The starting design is a 64-residue minibinder that lays its first helix across a largely nonpolar, loop-rich surface of its target, a DUF366 domain-containing protein. Every effect on binding described here, like every structure, comes from computation rather than from experiment.

Target sequence: MKTLFIEKKFPYDGTQLHSLFAYLDHKVLGPSIVSWQGACSISFDHMVDGEDLLEQAEIKGDEMLHFIIEVFDRDLFSGVALQRLFASITRDYLQAASSALVGKSLVREGDDIYLDDRKLSISIATKSPVSVMVHFAMNITNDGTPVKTLSLQDLKLDPRKVSEDLMAKFKKEYDSIVVATQKVRPVS

Starting design: SIFDYDDDIFSDREVLYELFFAFLRRVDENPDAYAGVDLRDDEDLKEGFKAFLEEVREEYEARQ

Folding the sequences together gives this model.
């Protein structure tokens, strides 16, 4: 799996979640995780069906850390599993890295991460005829977010370092999963 | 799915997987030859990849 931190800041508006985003816009070919910093603002024209509207309405922000994962020749089930793997890696990384979490515990519920009732992140998994894609974003600050949000600023963590460390960890896990599927012998 | 290609020669999913990336590189390297393929359109990708696989099949069969 390839990783890229995109230096240019730009808003996520839902239009980025399409086949070959990393390849067409950033020349990253193959299974990838890419990350950047930007606002999150999704218009009704780009929202998926009603349950997604409610989830995305909980997190809007002026500064978020975005990730897009894209994998090929996988089903949506695998995409949702990878989404929850990334959420799990994120929870574990942040819990260990943040001095502000001493005596407190982050909770993962599916692809969501909380400190008490304060939501850190939003995520969606989708499939096209070409690939399976995951968008995952977490608050850098609480500016422009709903009340009861958690941010990297609250955790006293640098967004770029978090991004690079998470992408490296996710790449390692993904590559290990691929190798593990190649080592399995048929059971007779 | 673009990888749901029912063919005796291309029945191996790992081969189809690698051929898809070879197809994308060929489009990138030969923009005039592939001017009718919009890489931002999933149906164009699917049809372009099918056409690419038929070219590979013809080359394979010509060597048998």
């Amino acid at each position: 799996m390839k990783t890229l931190f995109i230096e240019k800041k730009f808003p996520y508006d839902g239009t980025q979640l399409h086949s070959l985003f990393a390849y067409l816009d950033h020349k990253v070919l193959g299974p990838s995780i890419v990350s950047w910093q930007g606002a999150c603002s999704i218009s009704f024209d780009h929202m998926v069906d009603g349950e997604d509207l409610l989830e995305q309405a909980e997190i809007k922000g002026d500064e978020m850390l975005h990730f897009i994962i894209e994998v090929f020749d996988r089903d949506l089930f695998s995409g949702v599993a990878l989404q929850r793997l990334f959420a799990s890696i994120t929870r574990d990384y942040l819990q260990a890295a943040s001095s502000a979490l001493v005596g407190k515990s982050l909770v993962r519920e599916g692809d969501d991460i909380y400190l008490d009732d304060r939501k850190l992140s939003i995520s969606i998994a989708t499939k096209s005829p070409v690939s399976v894609m995951v968008h995952f974003a977490m608050n850098i600050t609480n500016d422009g977010t709903p009340v009861k949000t958690l941010s990297l600023q609250d955790l006293k963590l640098d967004p770029r370092k978090v991004s690079e460390d998470l992408m490296a960890k996710f790449k390692k896990e993904y590559d290990s999963i691929v190798v593990a599927t190649q080592k399995v012998r048929p059971v007779s | 799915s673009i990888f749901d290609y029912d063919d005796d020669i291309f029945s191996d999913r790992e081969v189809l997987y690698e051929l898809f990336f070879a197809f994308l590189r060929r489009v990138d390297e030969n923009p005039d030859a592939y001017a009718g393929v919009d890489l931002r359109d999933d149906e164009d990708l699917k049809e372009g990849f099918k056409a690419f696989l038929e070219e590979v099949r013809e080359e394979y069969e010509a060597r048998q």

Along that helix, the binder's Tyr17, Phe20, Phe21 and Leu24 cover a patch that includes target Leu20, Leu29, Phe72 and Val130. On either side, binder Arg13 and Asp28 form salt bridges with target Asp73 and Lys27, respectively. The binder's N-terminus and the start of its second helix both meet target Pro129 and Val130. Each trial edits the incumbent, the best design so far.

## Trial 1: R13L and F21Y

R13L and F21Y send predicted binding downward. Leucine cannot keep the salt bridge from binder Arg13 to target Asp73 and finds no lasting partner. Binder Tyr21 still rests on target Leu29 and Gly30 but loses Phe72, while binder Arg25 leaves Leu29. Either edit could be responsible, and neither is kept.

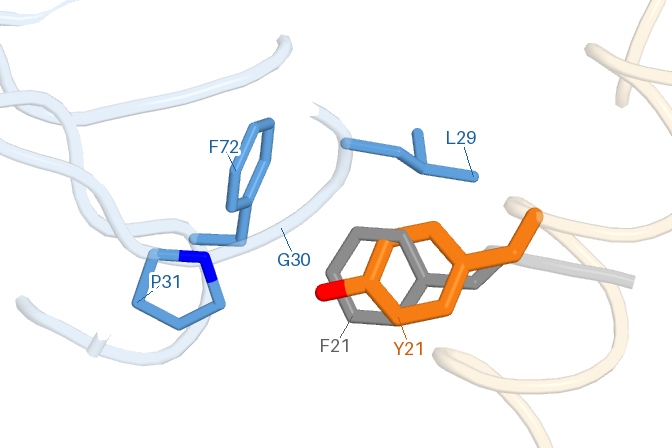
F21Y, with the old side chain in gray, the new in orange, and target Leu29, Gly30, Pro31 and Phe72 in blue. The close-ups each come from a single predicted structure, whose polar contacts are dashed; the text counts only contacts that most of the models share.

## Trial 2: Y17R and L24F

Y17R with L24F is predicted to destabilize the complex greatly. In the incumbent, binder Tyr17 lies against target Pro31, Phe72 and Asp73, and binder Leu24 against target Leu20 and Leu29. The variant cannot be placed reliably and is dropped. A charge beside nonpolar groups and an oversized ring are both possible causes.

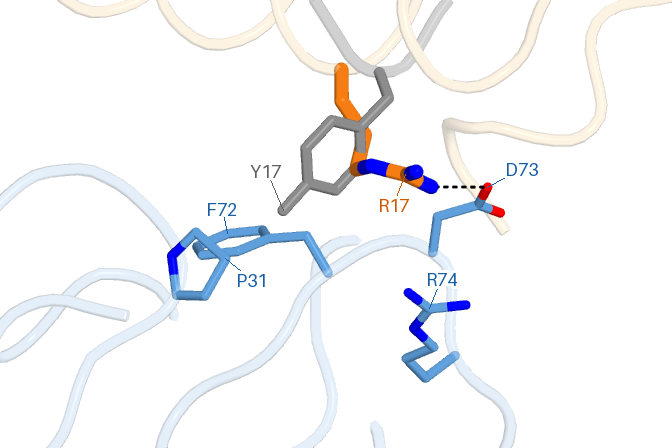
Y17R beside target Pro31, Phe72, Asp73 and Arg74.

## Trial 3: F21Q and D42R

Carrying F21Q and D42R, the binder is expected to bind far less readily. Glutamine replaces a ring that covers target Leu29, Gly30 and Phe72. In the second helix, arginine reverses the charge of binder Asp42, which hydrogen-bonds to target Ser19. No dependable arrangement emerges to show which matters more, and the incumbent stays.

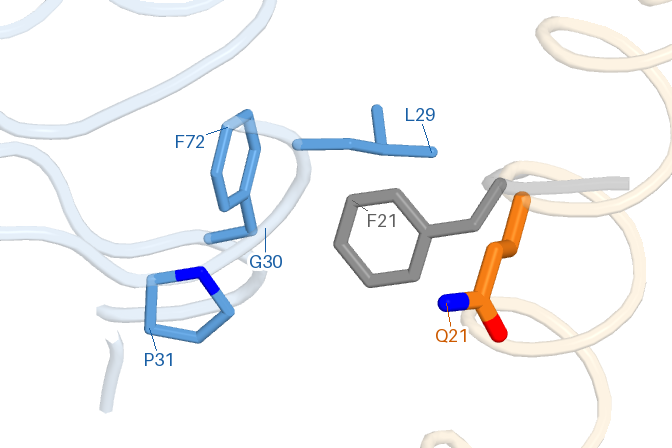
F21Q, laid onto the incumbent's pose, with target Leu29, Gly30, Pro31 and Phe72.

## Trial 4: R13Y and L24M

With R13Y and L24M, modelled binding declines. Binder Met24 keeps target Leu20 and Leu29 and reaches Tyr23, while binder Tyr13 merely leans on target Asp73 where arginine forms a salt bridge. Elsewhere, binder Phe20 gains target Leu20 and binder Arg25 loses target Leu29. The added packing may not repay the lost charge pair, and both edits are discarded.

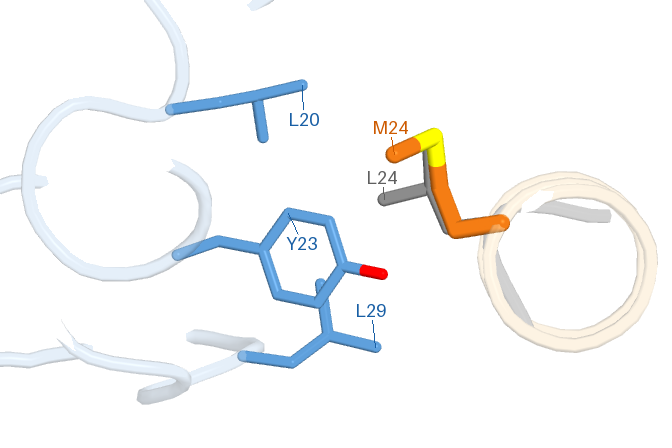
L24M among target Leu20, Tyr23 and Leu29.

## Trial 5: F21L and D28A

The computed outcome of F21L and D28A is a less stable complex. Binder Leu21 retains target Leu29 but no longer reaches Gly30 or Phe72. Binder Ala28 gives up the salt bridge to target Lys27 and only grazes Tyr23, and binder Arg25 slips off target Leu29. These losses cannot be weighed separately, and the incumbent stands.

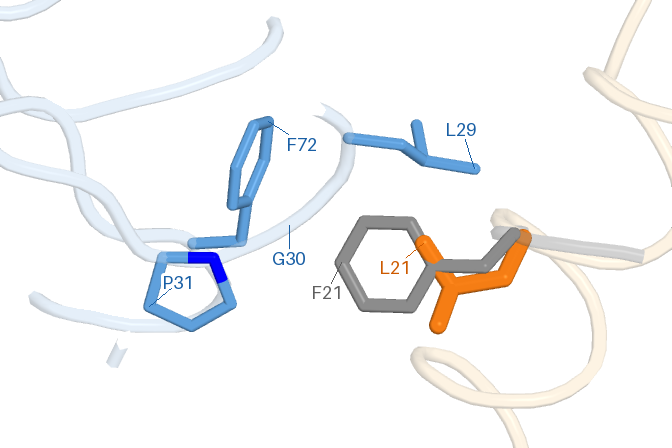
F21L with target Leu29, Gly30, Pro31 and Phe72.

## Trial 6: F21V and L45P

After F21V and L45P, the binder is predicted to engage the target much less readily. Valine is far shorter than binder Phe21, which spans target Leu29 and Phe72. Proline replaces binder Leu45, a partner of target Leu20 and Val130, and may distort the second helix because it lacks a backbone amide hydrogen. The variant's position is too uncertain to confirm this, and it is set aside.

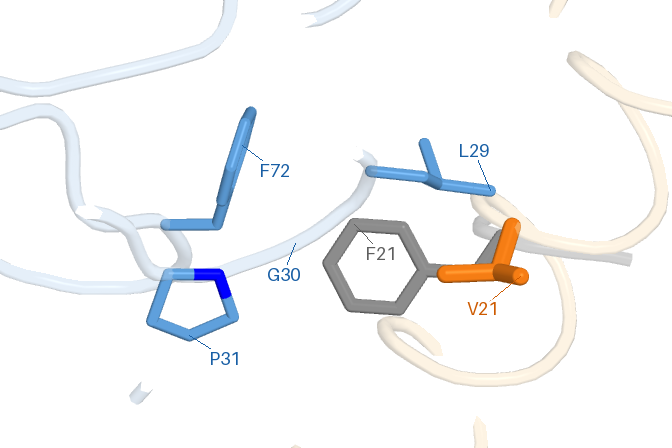
F21V near target Leu29, Gly30, Pro31 and Phe72.

## Trial 7: F3Y and L39V

The loop edits F3Y and L39V lower predicted binding. Binder Val39 preserves the contact with target Leu24. Binder Tyr3 stays on target Asp73 and gains a hydrogen bond to the Val130 backbone, but leaves Phe72. Binder Tyr17 and Phe20 also lose that ring, and binder Leu45 loses target Leu20. The new bond seems a poor exchange for so much nonpolar packing, and neither edit survives.

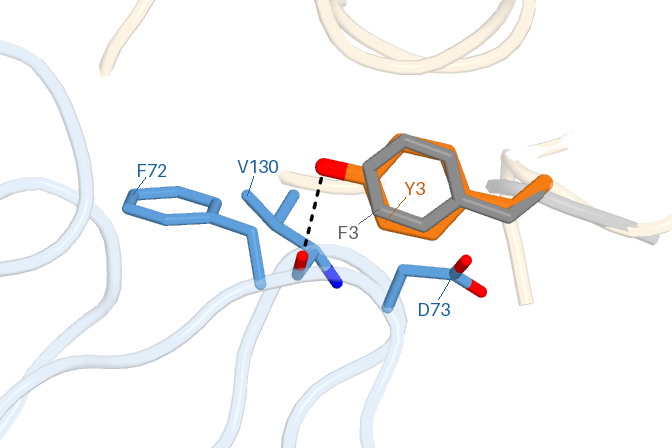
F3Y beside target Phe72, Asp73 and Val130.

## Trial 8: R13M and R40L

R13M and R40L destabilize the modelled complex. Binder Met13 only brushes target Asp73, and binder Leu40, in the loop between the helices, keeps target Leu24 but trades a salt bridge with Asp25 for contact with His18. Binder Phe3 loses target Phe72 and Asp73, while binder Phe20 shifts from target Phe72 to Leu20. Nonpolar side chains appear to be weak substitutes opposite these acids, and the arginines remain.

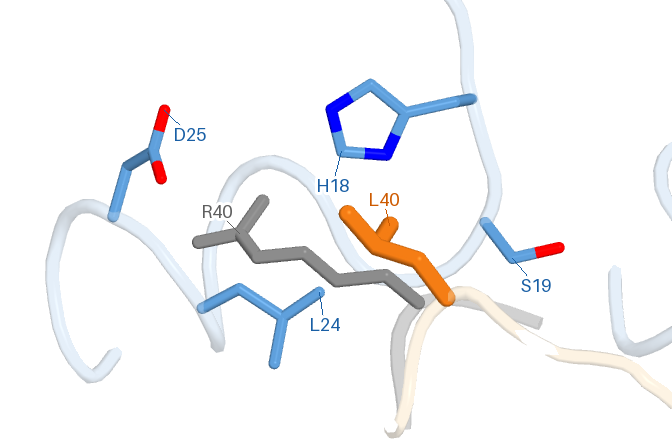
R40L with target His18, Ser19, Leu24 and Asp25.

## Trial 9: I2Y, F21N and D42V

Bearing I2Y, F21N and D42V, the binder is expected to associate far less readily. Tyrosine adds bulk where binder Ile2 meets target Pro129 and Val130, asparagine brings polarity to target Leu29 and Phe72, and valine's side chain cannot hydrogen-bond to target Ser19. Any of these could contribute, since no trustworthy bound structure results. All are rejected.

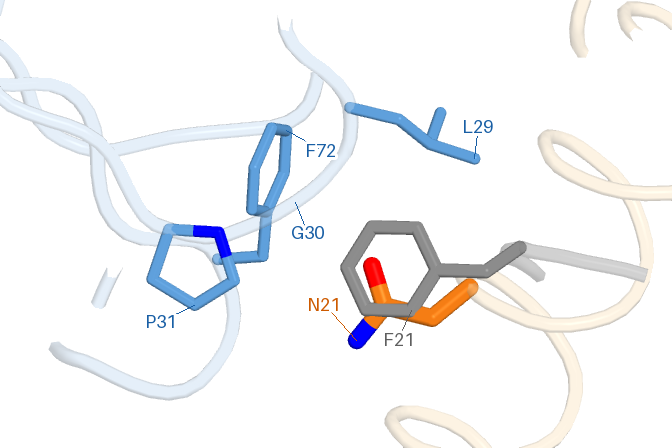
F21N near target Leu29, Gly30, Pro31 and Phe72.

## Trial 10: F20I and R25N

F20I and R25N drive computed binding sharply downward. In the incumbent, binder Phe20 touches both target Phe72 and Val130, and binder Arg25 lies along target Leu29. The shorter replacements may fail to reach those partners, although the variant has no settled placement in which to check. The incumbent is retained.

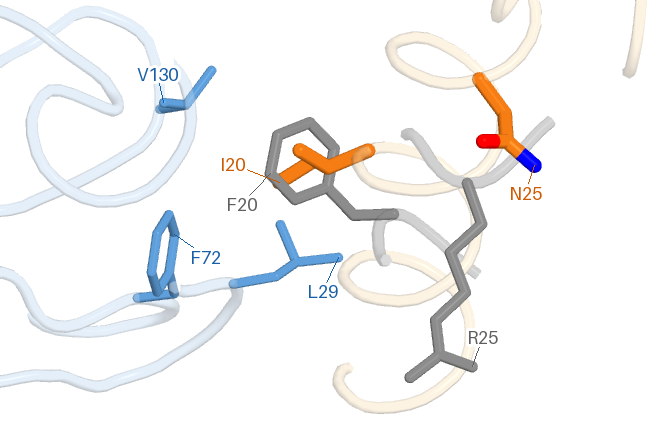
F20I and R25N with target Leu29, Phe72 and Val130.

## Trial 11: I2V, F21I and D28P

I2V, F21I and D28P leave the predicted stability of the complex about unchanged. Binder Val2 keeps the backbone hydrogen bond to target Pro129, but binder Ile21 touches only target Leu29, and binder Pro28 forfeits the bridge to target Lys27. Similar losses accompany the decline in trial 5. A new contact between binder Lys46 and target Pro129 may compensate, though the contacts do not fully explain the difference. The edits are not adopted.

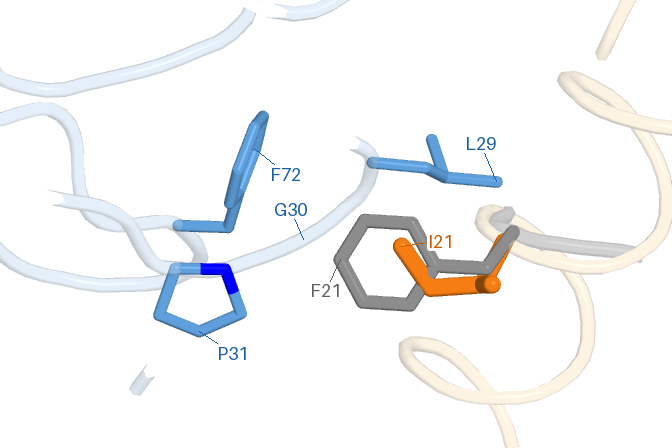
F21I beside target Leu29, Gly30, Pro31 and Phe72.

## Trial 12: R13N, Y17F and L24W

With R13N, Y17F and L24W, the binder is predicted to bind much less readily. Asparagine removes the charge facing target Asp73, phenylalanine drops a hydroxyl near target Pro31 and Phe72, and tryptophan may crowd target Leu20 and Leu29. Without a credible docked structure the blame cannot be divided, and nothing carries forward.

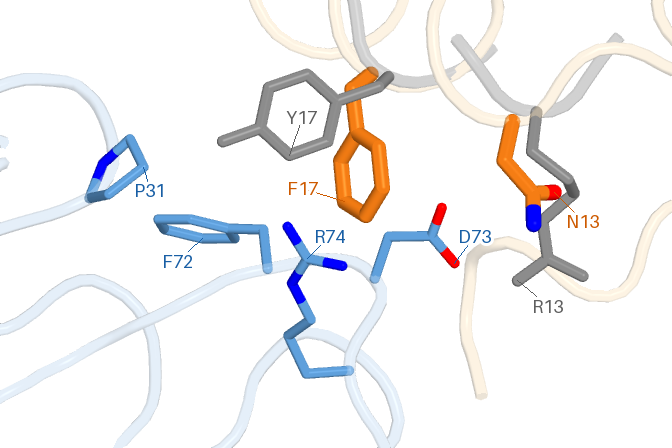
Y17F and R13N, laid onto the incumbent's pose, with target Pro31, Phe72, Asp73 and Arg74.

## Trial 13: Y17L and R25E

Y17L and R25E move predicted binding strongly upward, and the variant becomes the incumbent. Binder Leu17 keeps target Phe72 while releasing Pro31 and Asp73, and binder Glu25 rests on target Leu29 as arginine does. The contacts alone do not explain so large a gain. Leucine may fit more easily beside Phe72, or glutamate may suit the surroundings of target Lys27, but neither edit is tested alone.

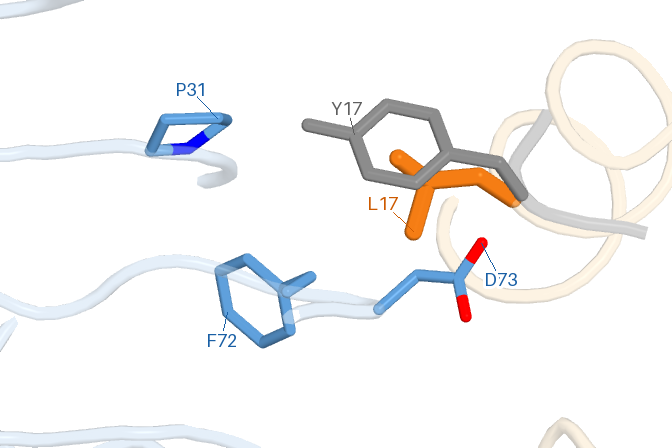
Y17L with target Pro31, Phe72 and Asp73.

## Trial 14: I2F, R40M and D42S

I2F, R40M and D42S are computed to destabilize the complex relative to the new incumbent. Binder Phe2 still touches target Pro129 but loses the backbone hydrogen bond. Binder Met40 exchanges the bridge to target Asp25 for contact with His18, and binder Ser42 lacks the bond to target Ser19. Binder Phe3 also leaves target Phe72, and binder Leu45 leaves target Leu20 and Val130, suggesting that the polar links help seat the nonpolar ones. The edits are dropped.

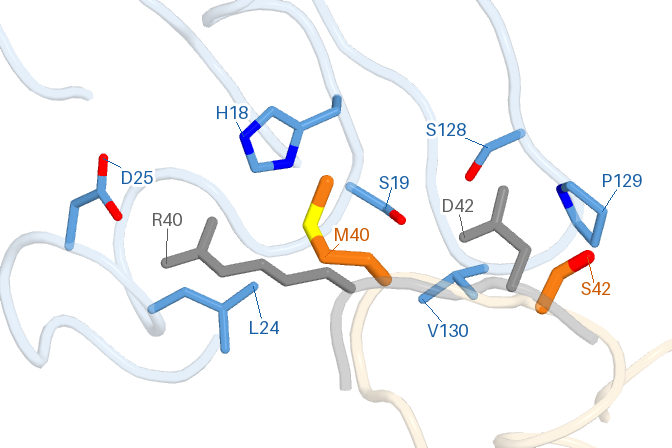
R40M and D42S with target His18, Ser19, Leu24, Asp25 and Pro129.

## Trial 15: D7R, R26A and D28T

Given D7R, R26A and D28T, the binder is expected to bind about as before. Binder positions 7 and 26 have no persistent target partner in either form. Binder Thr28 preserves the hydrogen bond that Asp28 makes to target Tyr23 in this incumbent, but loses the packing there and the bridge to Lys27. That bridge therefore looks dispensable, though the incumbent is unchanged.

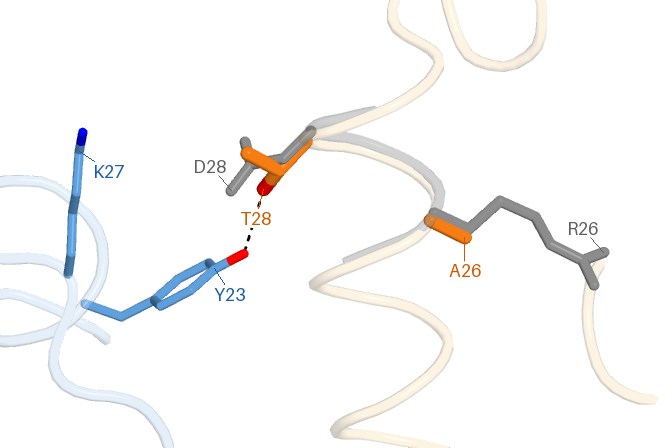
D28T and R26A with target Tyr23 and Lys27.

## Trial 16: S1D, I9L and D28T

S1D, I9L and D28T raise modelled binding, and all enter the incumbent. Where binder Ser1 only skims target Lys127 and Pro129, Asp1 forms a salt bridge with Lys127. Binder position 9 remains without a regular contact, and Thr28 again keeps only the hydrogen bond to target Tyr23. Since D28T also appears in the neutral trial 15, the new charge pair is the likeliest explanation, although it is not isolated.

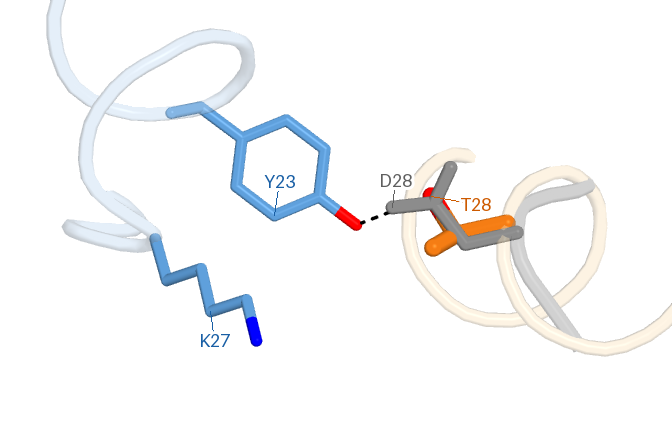
D28T beside target Tyr23 and Lys27.

## Trial 17: A35P and V56A

A35P and V56A leave the modelled complex about as stable as before. Binder position 35 lies in the connecting loop and position 56 in the second helix. Neither holds on to the target before or after editing, which plausibly accounts for the indifference. The incumbent stays.

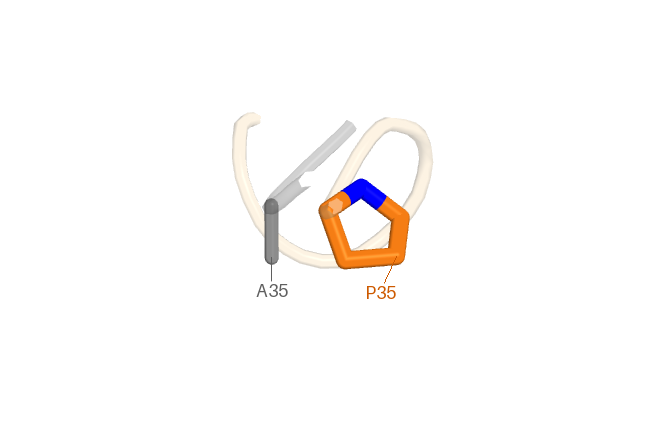
A35P, with no target residue close enough to be drawn.

## The resulting design

The best design overall comes from trial 16 and carries S1D, I9L, Y17L, R25E and D28T. It is predicted to bind far better than the start, through a confidently modelled interface that also includes a hydrogen bond from binder Glu14 to target Gln182.

Final design: DIFDYDDDLFSDREVLLELFFAFLERVTENPDAYAGVDLRDDEDLKEGFKAFLEEVREEYEARQ

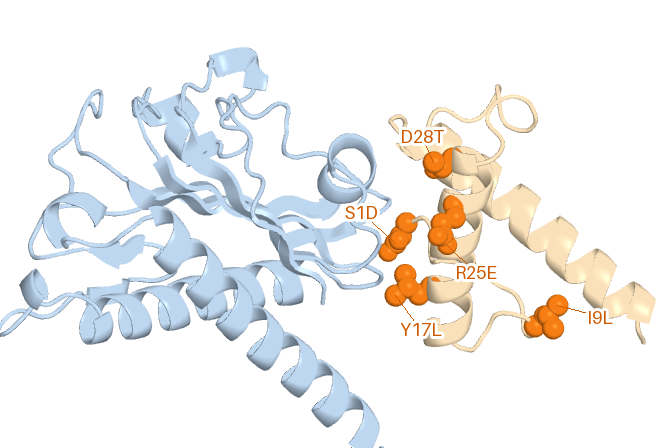
The whole final complex, with the target in pale blue, the binder in pale orange and the side chains that differ from the start as orange spheres.

The predictions favor a nonpolar binder face over target Leu20, Leu29, Phe72 and Val130, with phenylalanine at binder positions 3, 20 and 21 and leucine at 17, 24 and 45. Isoleucine at 21 is tolerated in one combination, and the largest gain pairs Leu17 with Glu25. Around that face, they favor matched polar partners: binder Asp1 for target Lys127, Arg13 for target Asp73, Arg40 for target Asp25 and Asp42 for target Ser19. Isoleucine or valine at binder position 2 preserves the backbone bond to target Pro129, and threonine suffices at 28.

Because the edits all come in groups, the cautions are inferences. The predictions favor designs that avoid polar residues at binder position 21, bulky rings at 24, proline at 45 and uncharged replacements at 13 or 40, and that do not buy a new contact at the expense of the packing around target Phe72.